Side-chain substitutions in a helical minibinder against a Tudor domain

A surface rich in lysine, arginine and polar side chains poses a difficult chemical problem, because a binder must compensate for the water it displaces from each group. The site on the target, a hypervirulence associated protein TUDOR domain-containing protein, was of this kind, built mostly from strands and also carrying two tryptophans.

Target sequence: MAKYRKGSRVAWNWGNGQGEGKVDSVHTDRVEKTIKGRKQSRNGTDDNPAYVLVQEDGTTVLKLESELEKA

The starting design was an 82-residue minibinder that met the site with three helices: SSSEEEQERIAKAIIKEAKKAERSIKKQAKKASKSEKKKLIKKVDSYFSQLGDILANQPKLAKQAAKLLDKFQALAEKLNKN

Predicted complex (target, then binder):
């Protein structure tokens, strides 16, 4: 079961800081999006779904549930 | 150095390591068993995540990150076809 739902705010660590975004959709299979002109994909599963996240500037980010924490 | 300069240095290091990993994973994938492929897929997913962050947050490095994302996409497709 997905830990976060559409509209939830989440955060993830990278480098020495964090990214933040809002859940747009949740996928338990392969999800593919064009992000800044490039195709990106992540493999969601029932145990670790893939999340389509939207940042404040409109940028889409793909993350797996295991990478996220509640913002 | 500033927090932003440190983040850029980390991103450059990630790109350097991702280039090496792409070559290594490509070679390993040719003869990988099913269990070895699962481990390789996890490595690919980790690099996808890190490169995606660079693409989103490091404009000076975005082109390099995008090219590596394309290469890791191809690896992911190859690893998932068996």
């Amino acid at each position: 079961m997905a830990k976060y739902r559409k509209g939830s705010r989440v955060a993830w660590n990278w480098g020495n800081g964090q990214g933040e975004g809002k859940v747009d959709s949740v996928h338990t299979d392969r999800v593919e999006k064009t992000i800044k002109g490039r195709k990106q994909s992540r493999n969601g599963t029932d145990d670790n779904p893939a999340y389509v996240l939207v940042q404040e500037d409109g940028t889409t980010v793909l993350k797996l549930e295991s990478e996220l924490e509640k913002a | 150095s500033s927090s932003e300069e440190e983040q850029e240095r980390i991103a450059k290091a990630i790109i350097k390591e991702a280039k090496k990993a792409e070559r290594s994973i490509k070679k390993q994938a040719k003869k990988a068993s099913k269990s070895e492929k699962k481990k390789l897929i996890k490595k690919v997913d980790s690099y996808f995540s890190q490169l995606g962050d660079i693409l989103a947050n490091q404009p000076k490095l975005a082109k390099q990150a995008a090219k590596l994302l394309d290469k890791f996409q191809a690896l992911a497709e190859k690893l998932n076809k068996n």

All structures and outcomes described here were predicted by computation, and none was measured. Each variant was made from, and compared with, the best design up to that point, called the working design.

The substitution A66L enlarged an alanine in binder helix 3 that rested against target Arg38. This variant came out far behind in the prediction. No reliable binding arrangement emerged, which suggested that leucine had too little room there.

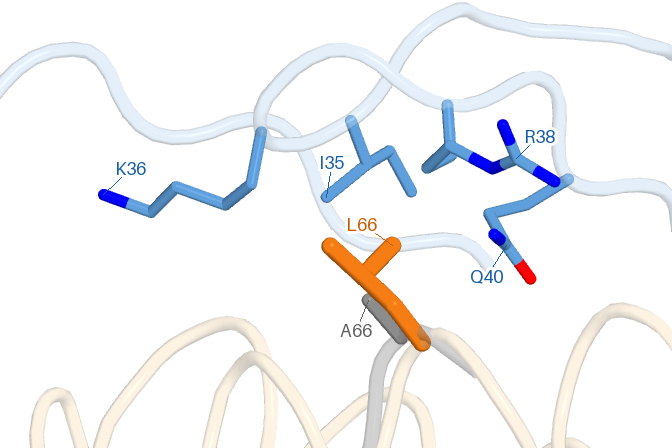
The A66L site, with the old side chain in gray, the new one in orange, and target Ile35, Lys36, Arg38 and Gln40 in blue. Dashes in these pictures mark polar contacts in a single prediction; the discussion ignores those that don't recur across predictions.

L55T and Q73N were made together. Leu55, in helix 2, lay against target Lys36, while Gln73, in helix 3, hydrogen-bonded to the backbone and side chain of target Ser41. Predicted binding was essentially unchanged, and neither substitution was kept. Thr55 only grazed target Lys36 and Gln40, while Asn73 bonded to the backbone of target Lys39, perhaps offsetting the losses.

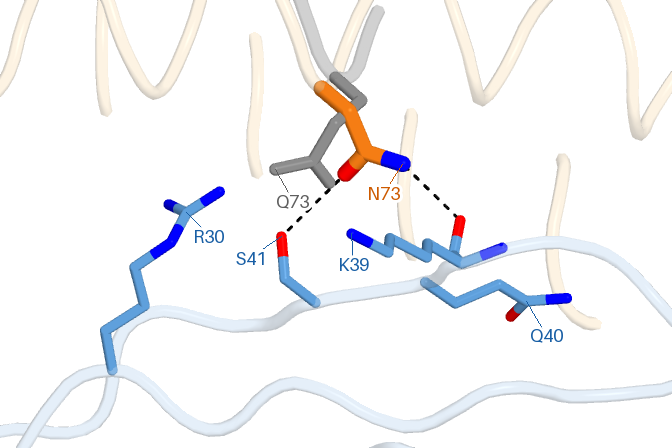
Q73N beside target Lys39, Gln40 and Ser41.

G52Q added a side chain in helix 2, where glycine had scarcely reached target Gln40. The variant was predicted to bind much more tightly and became the working design. Gln52 hydrogen-bonded to target Gln40 and the Leu62 backbone, and lay against Val61 and Leu62. It probably filled a gap while giving the target strand a polar partner. Elsewhere, binder Asp45, Gln73 and Glu77 gained packing against target Leu64, Ser41 and Arg30, respectively, and binder Leu69 left Gln40.

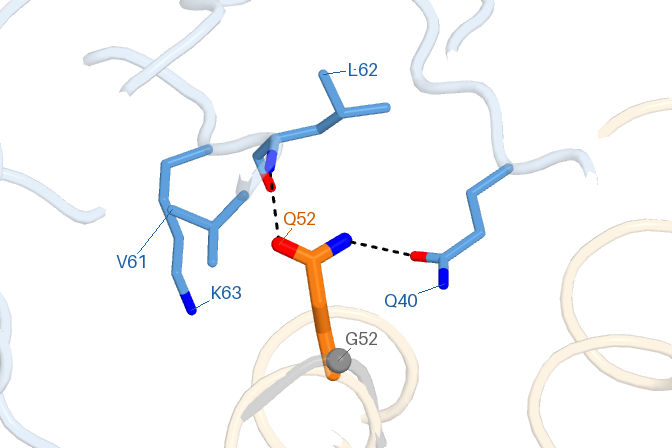
G52Q with target Gln40, Val61 and Leu62.

E77R reversed the charge of a helix 3 glutamate that packed and formed a salt bridge with target Arg30 and hydrogen-bonded to Ser41. The prediction placed it far behind. Arg77 found no lasting partner, and binder Gln73 and Asn80 lost their packing against target Ser41 and Asn43. The bulky cation may have disturbed neighboring contacts, so the cost need not have come from the lost salt bridge itself.

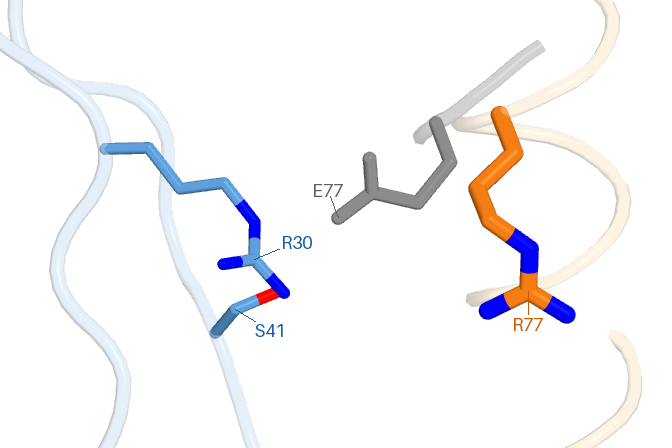
E77R near target Arg30 and Ser41.

Q7I and N57I replaced two amides with branched hydrocarbons. Gln7, in helix 1, lay along target Trp14, Gly15 and Asn16 and bonded to the backbone there, while Asn57, in helix 2, touched Trp14. Much weaker binding was predicted, with no dependable placement of the binder. Isoleucine cannot supply the hydrogen bonds of Gln7, a plausible cause, although the two substitutions were not separated.

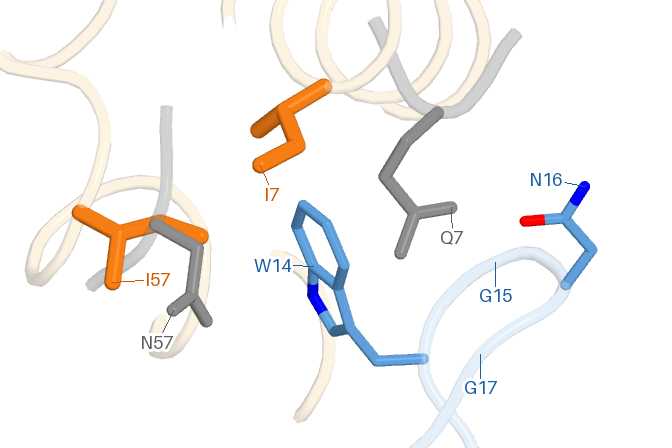
Q7I and N57I around target Trp14, Gly15 and Asn16.

L55F enlarged the binder residue against target Lys36, and the accompanying A66G removed the methyl group against target Arg38. The pair came out ahead in the prediction, and both were carried forward. Phe55 contacted both Lys36 and Arg38, and the Gly66 backbone hydrogen-bonded to Arg38. Binder Ile54 also reached target Trp14, although binder Gln52 lost its bond to Gln40 and Glu77 its packing against Arg30. An aromatic face suits long cationic side chains, and glycine may have let Arg38 approach, but neither could be credited alone.

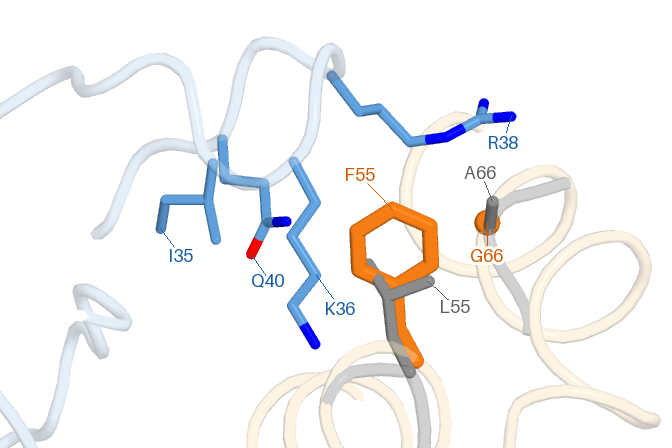
L55F and A66G with target Lys36 and Arg38.

S49D introduced a charge in helix 2, where serine hydrogen-bonded to target Lys63 and Glu67. This variant fell far behind in the prediction. Asp49 formed a salt bridge with Lys63 but sat close to the negative Glu67, and repulsion probably outweighed the gain.

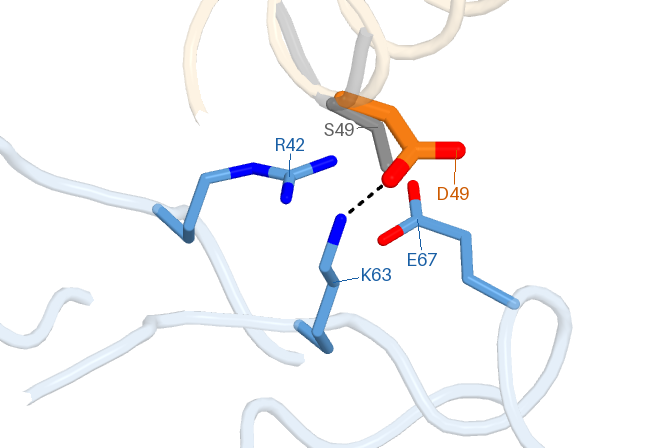
S49D beside target Lys63 and Glu67.

S49R put the opposite charge in place of the same bridging serine. Predicted binding was much weaker. The complex could not be modelled with confidence, possibly because arginine was too long for the space and brought its charge near target Lys63 and Arg42.

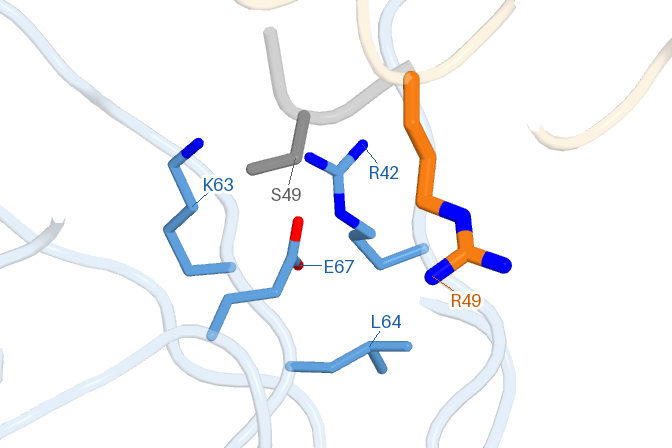
S49R among target Arg42, Lys63, Leu64 and Glu67.

F48Q removed a helix 2 ring that lay against target Gln40 and Arg42, while G66E replaced the glycine bonded to target Arg38. Together they came out far behind in the prediction. Glu66 formed a salt bridge with Arg38, but Gln48 only brushed target Ser41 and Arg42, and binder Gln7 and Gln52 lost their bonds to the Asn16 and Leu62 backbones. Lost aromatic packing, crowding at position 66, or both could have been responsible.

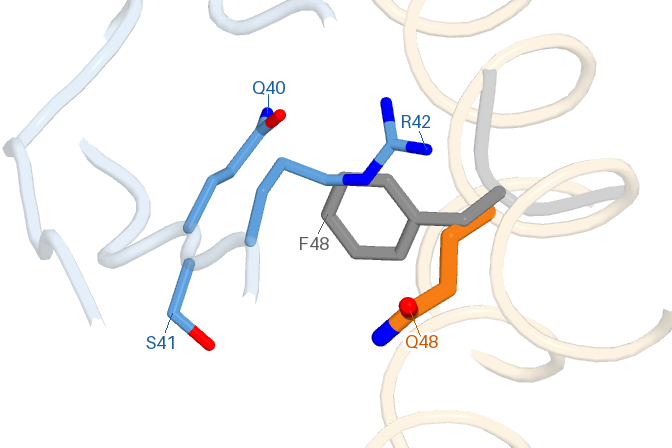
F48Q with target Gln40, Ser41 and Arg42.

S49N exchanged the hydroxyl between target Lys63 and Glu67 for a neutral amide. The variant was predicted to bind more weakly. Asn49 still bonded to Lys63 but merely touched Glu67, and the backbone bond to Lys63 disappeared. Even an uncharged polar group apparently fitted less well than the small hydroxyl.

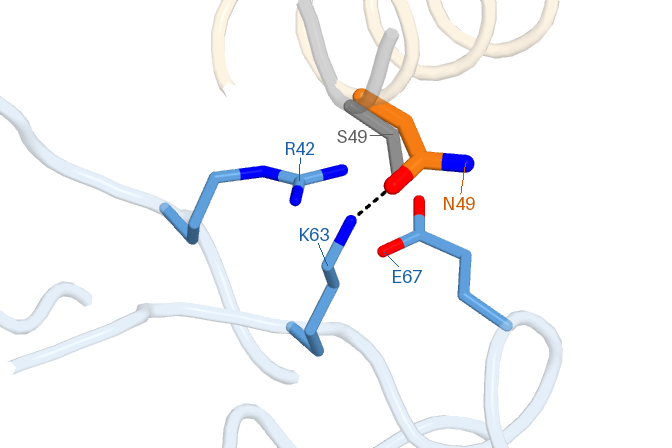
S49N near target Lys63 and Glu67.

E77K replaced the binder glutamate, which in this working design made only its salt bridge to target Arg30. The prediction was about level, and glutamate was retained. Lys77 made no persistent contact, so the bridge appeared dispensable here. Unlike arginine, lysine left neighboring contacts intact, though the two were tested in different working designs.

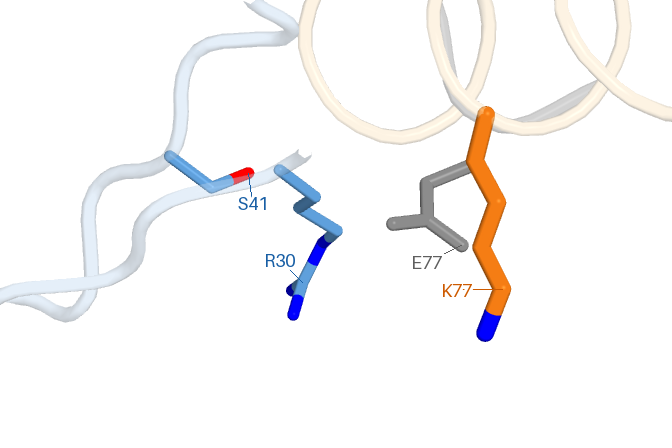
E77K with target Arg30 and Ser41.

S49L placed a hydrophobic side chain where serine bonded to target Lys63 and Glu67. It trailed far behind in the prediction and yielded no trustworthy complex. Leucine probably crowded the two charged groups without offering either a hydrogen bond.

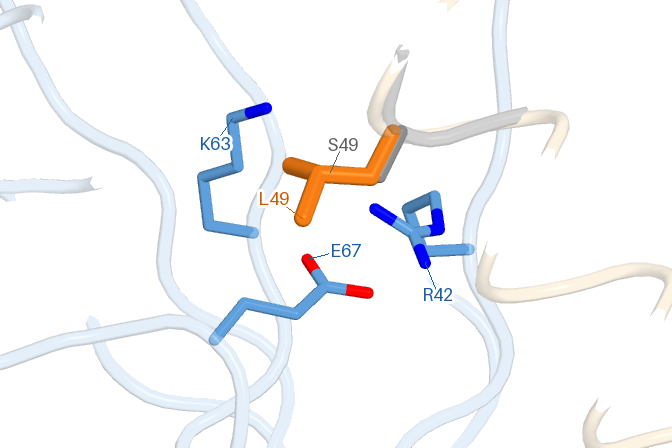
S49L overlaid on the earlier design's pose, with target Arg42, Lys63 and Glu67.

A56L extended a helix 2 alanine whose backbone hydrogen-bonded to target Lys36. Tighter binding was predicted, and the substitution entered the working design. In place of that bond, Leu56 nestled against target Lys36 and Thr59, while binder Gln52 lost its packing against Leu62. Covering the nonpolar parts of the lysine and threonine was the likely benefit.

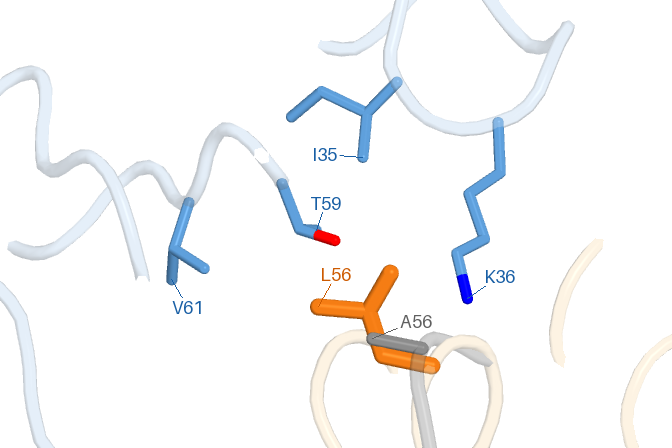
A56L among target Ile35, Lys36, Thr59 and Val61.

F48H and Q73L altered the binder ring against target Gln40 and Arg42 and the glutamine bonded to target Ser41. This variant came out behind in the prediction. His48 retained only Gln40, and Leu73 touched target Lys39 instead of Ser41. Either the reduced packing or the missing hydrogen bonds might have accounted for the decline.

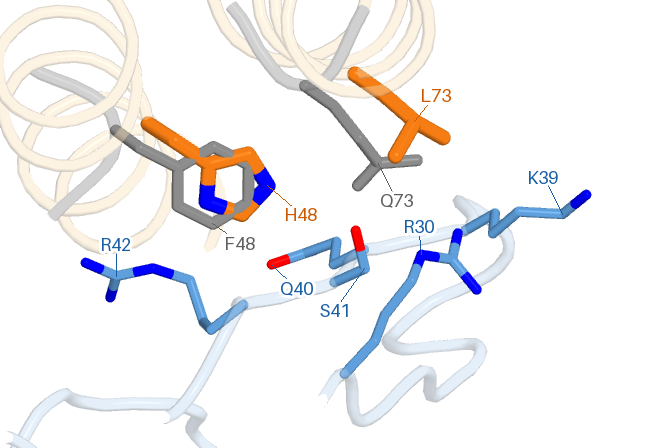
Q73L and F48H with target Lys39, Gln40, Ser41 and Arg42.

Q58N shortened a binder loop residue that touched target Trp14. It made no appreciable difference to predicted binding and was not adopted. Asn58 had no stable contact, suggesting that this loop contact contributed little.

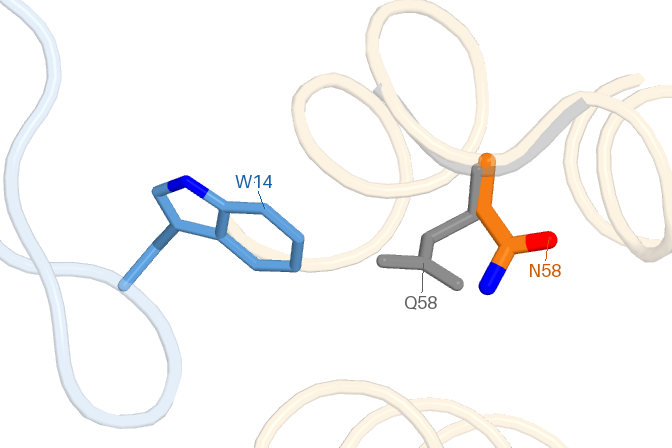
Q58N beside target Trp14.

Q73M and E77D changed two helix 3 residues that hydrogen-bonded to target Ser41, with Glu77 also paired to target Arg30. The combination was predicted to bind more weakly. Met73 lay along target Lys39, Gln40 and Ser41, and Asp77 kept the salt bridge, but neither bonded to Ser41. That shared loss was a plausible cause.

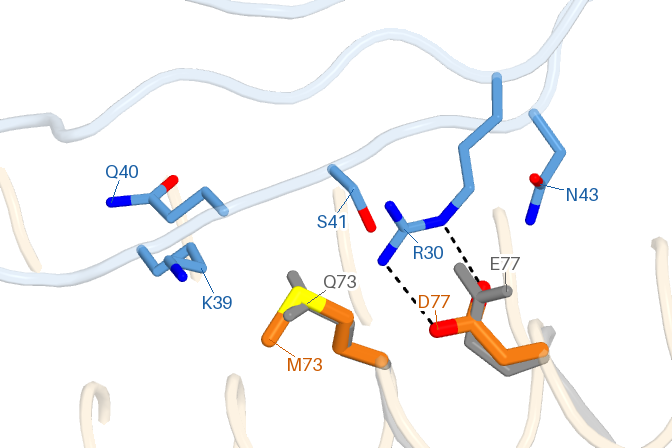
Q73M and E77D near target Arg30, Lys39, Gln40 and Ser41.

F48Y added a hydroxyl to the binder ring resting on target Gln40 and Arg42. The variant roughly tied with the working design in the prediction, so phenylalanine stayed. Tyr48 kept the Arg42 contact and bonded to the target Ser41 backbone, but binder Gln73 lost packing against Gln40 and Ser41. These changes may have cancelled.

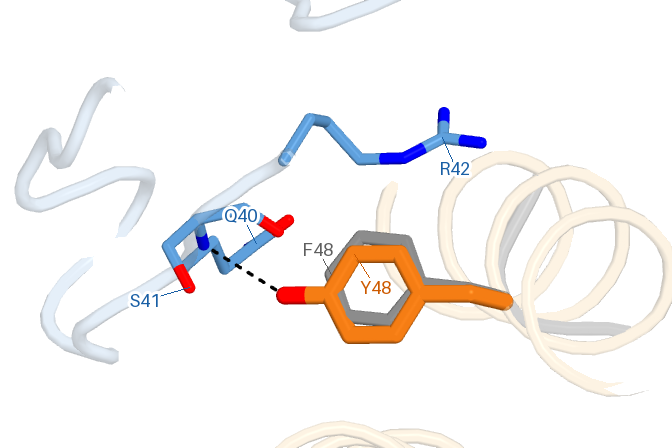
F48Y with target Gln40, Ser41 and Arg42.

The best design overall carried G52Q, L55F, A56L and A66G, had a confidently modelled interface, and came out far ahead of the start in the prediction.

Its sequence was: SSSEEEQERIAKAIIKEAKKAERSIKKQAKKASKSEKKKLIKKVDSYFSQLQDIFLNQPKLAKQAGKLLDKFQALAEKLNKN

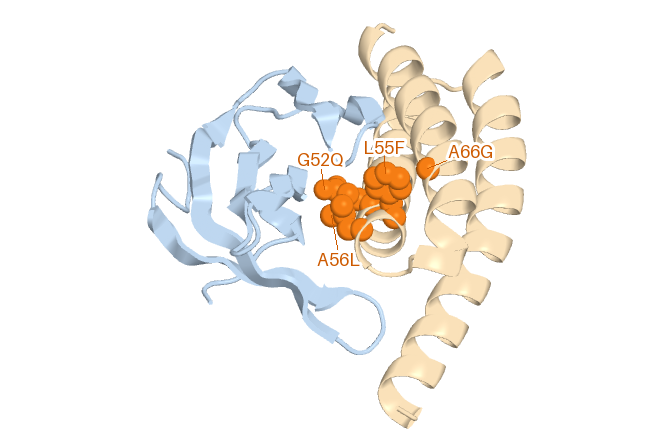
The whole final complex, with the target in pale blue, the binder in pale orange and the side chains that differ from the start as orange spheres.

Against this target, the predictions favored an interface centered on binder helix 2. Glutamine at position 52, reaching the target Leu62 backbone, gave the largest gain, and leucine at 56 added cover for target Lys36 and Thr59. Phenylalanine at 55 and glycine at 66 were favored as a pair around target Arg38. Serine at 49 outperformed every replacement tried, and position 48 accepted phenylalanine or tyrosine. Binder Asp53 engaged target Trp12, Trp14 and Lys63, and Asp70 paired with Arg38, but neither was varied.

Paired substitutions gave less certain support for keeping binder Gln7 and Asn57 near target Trp14, and an amide at 73 near the target strand bearing Ser41. The predictions disfavored larger side chains at binder positions 49 and 66, and arginine at 77, although lysine was tolerated there. Neither variant that added a salt bridge came out ahead, so on this charged surface the predictions favored close fit and hydrogen bonding over simply adding opposite charge.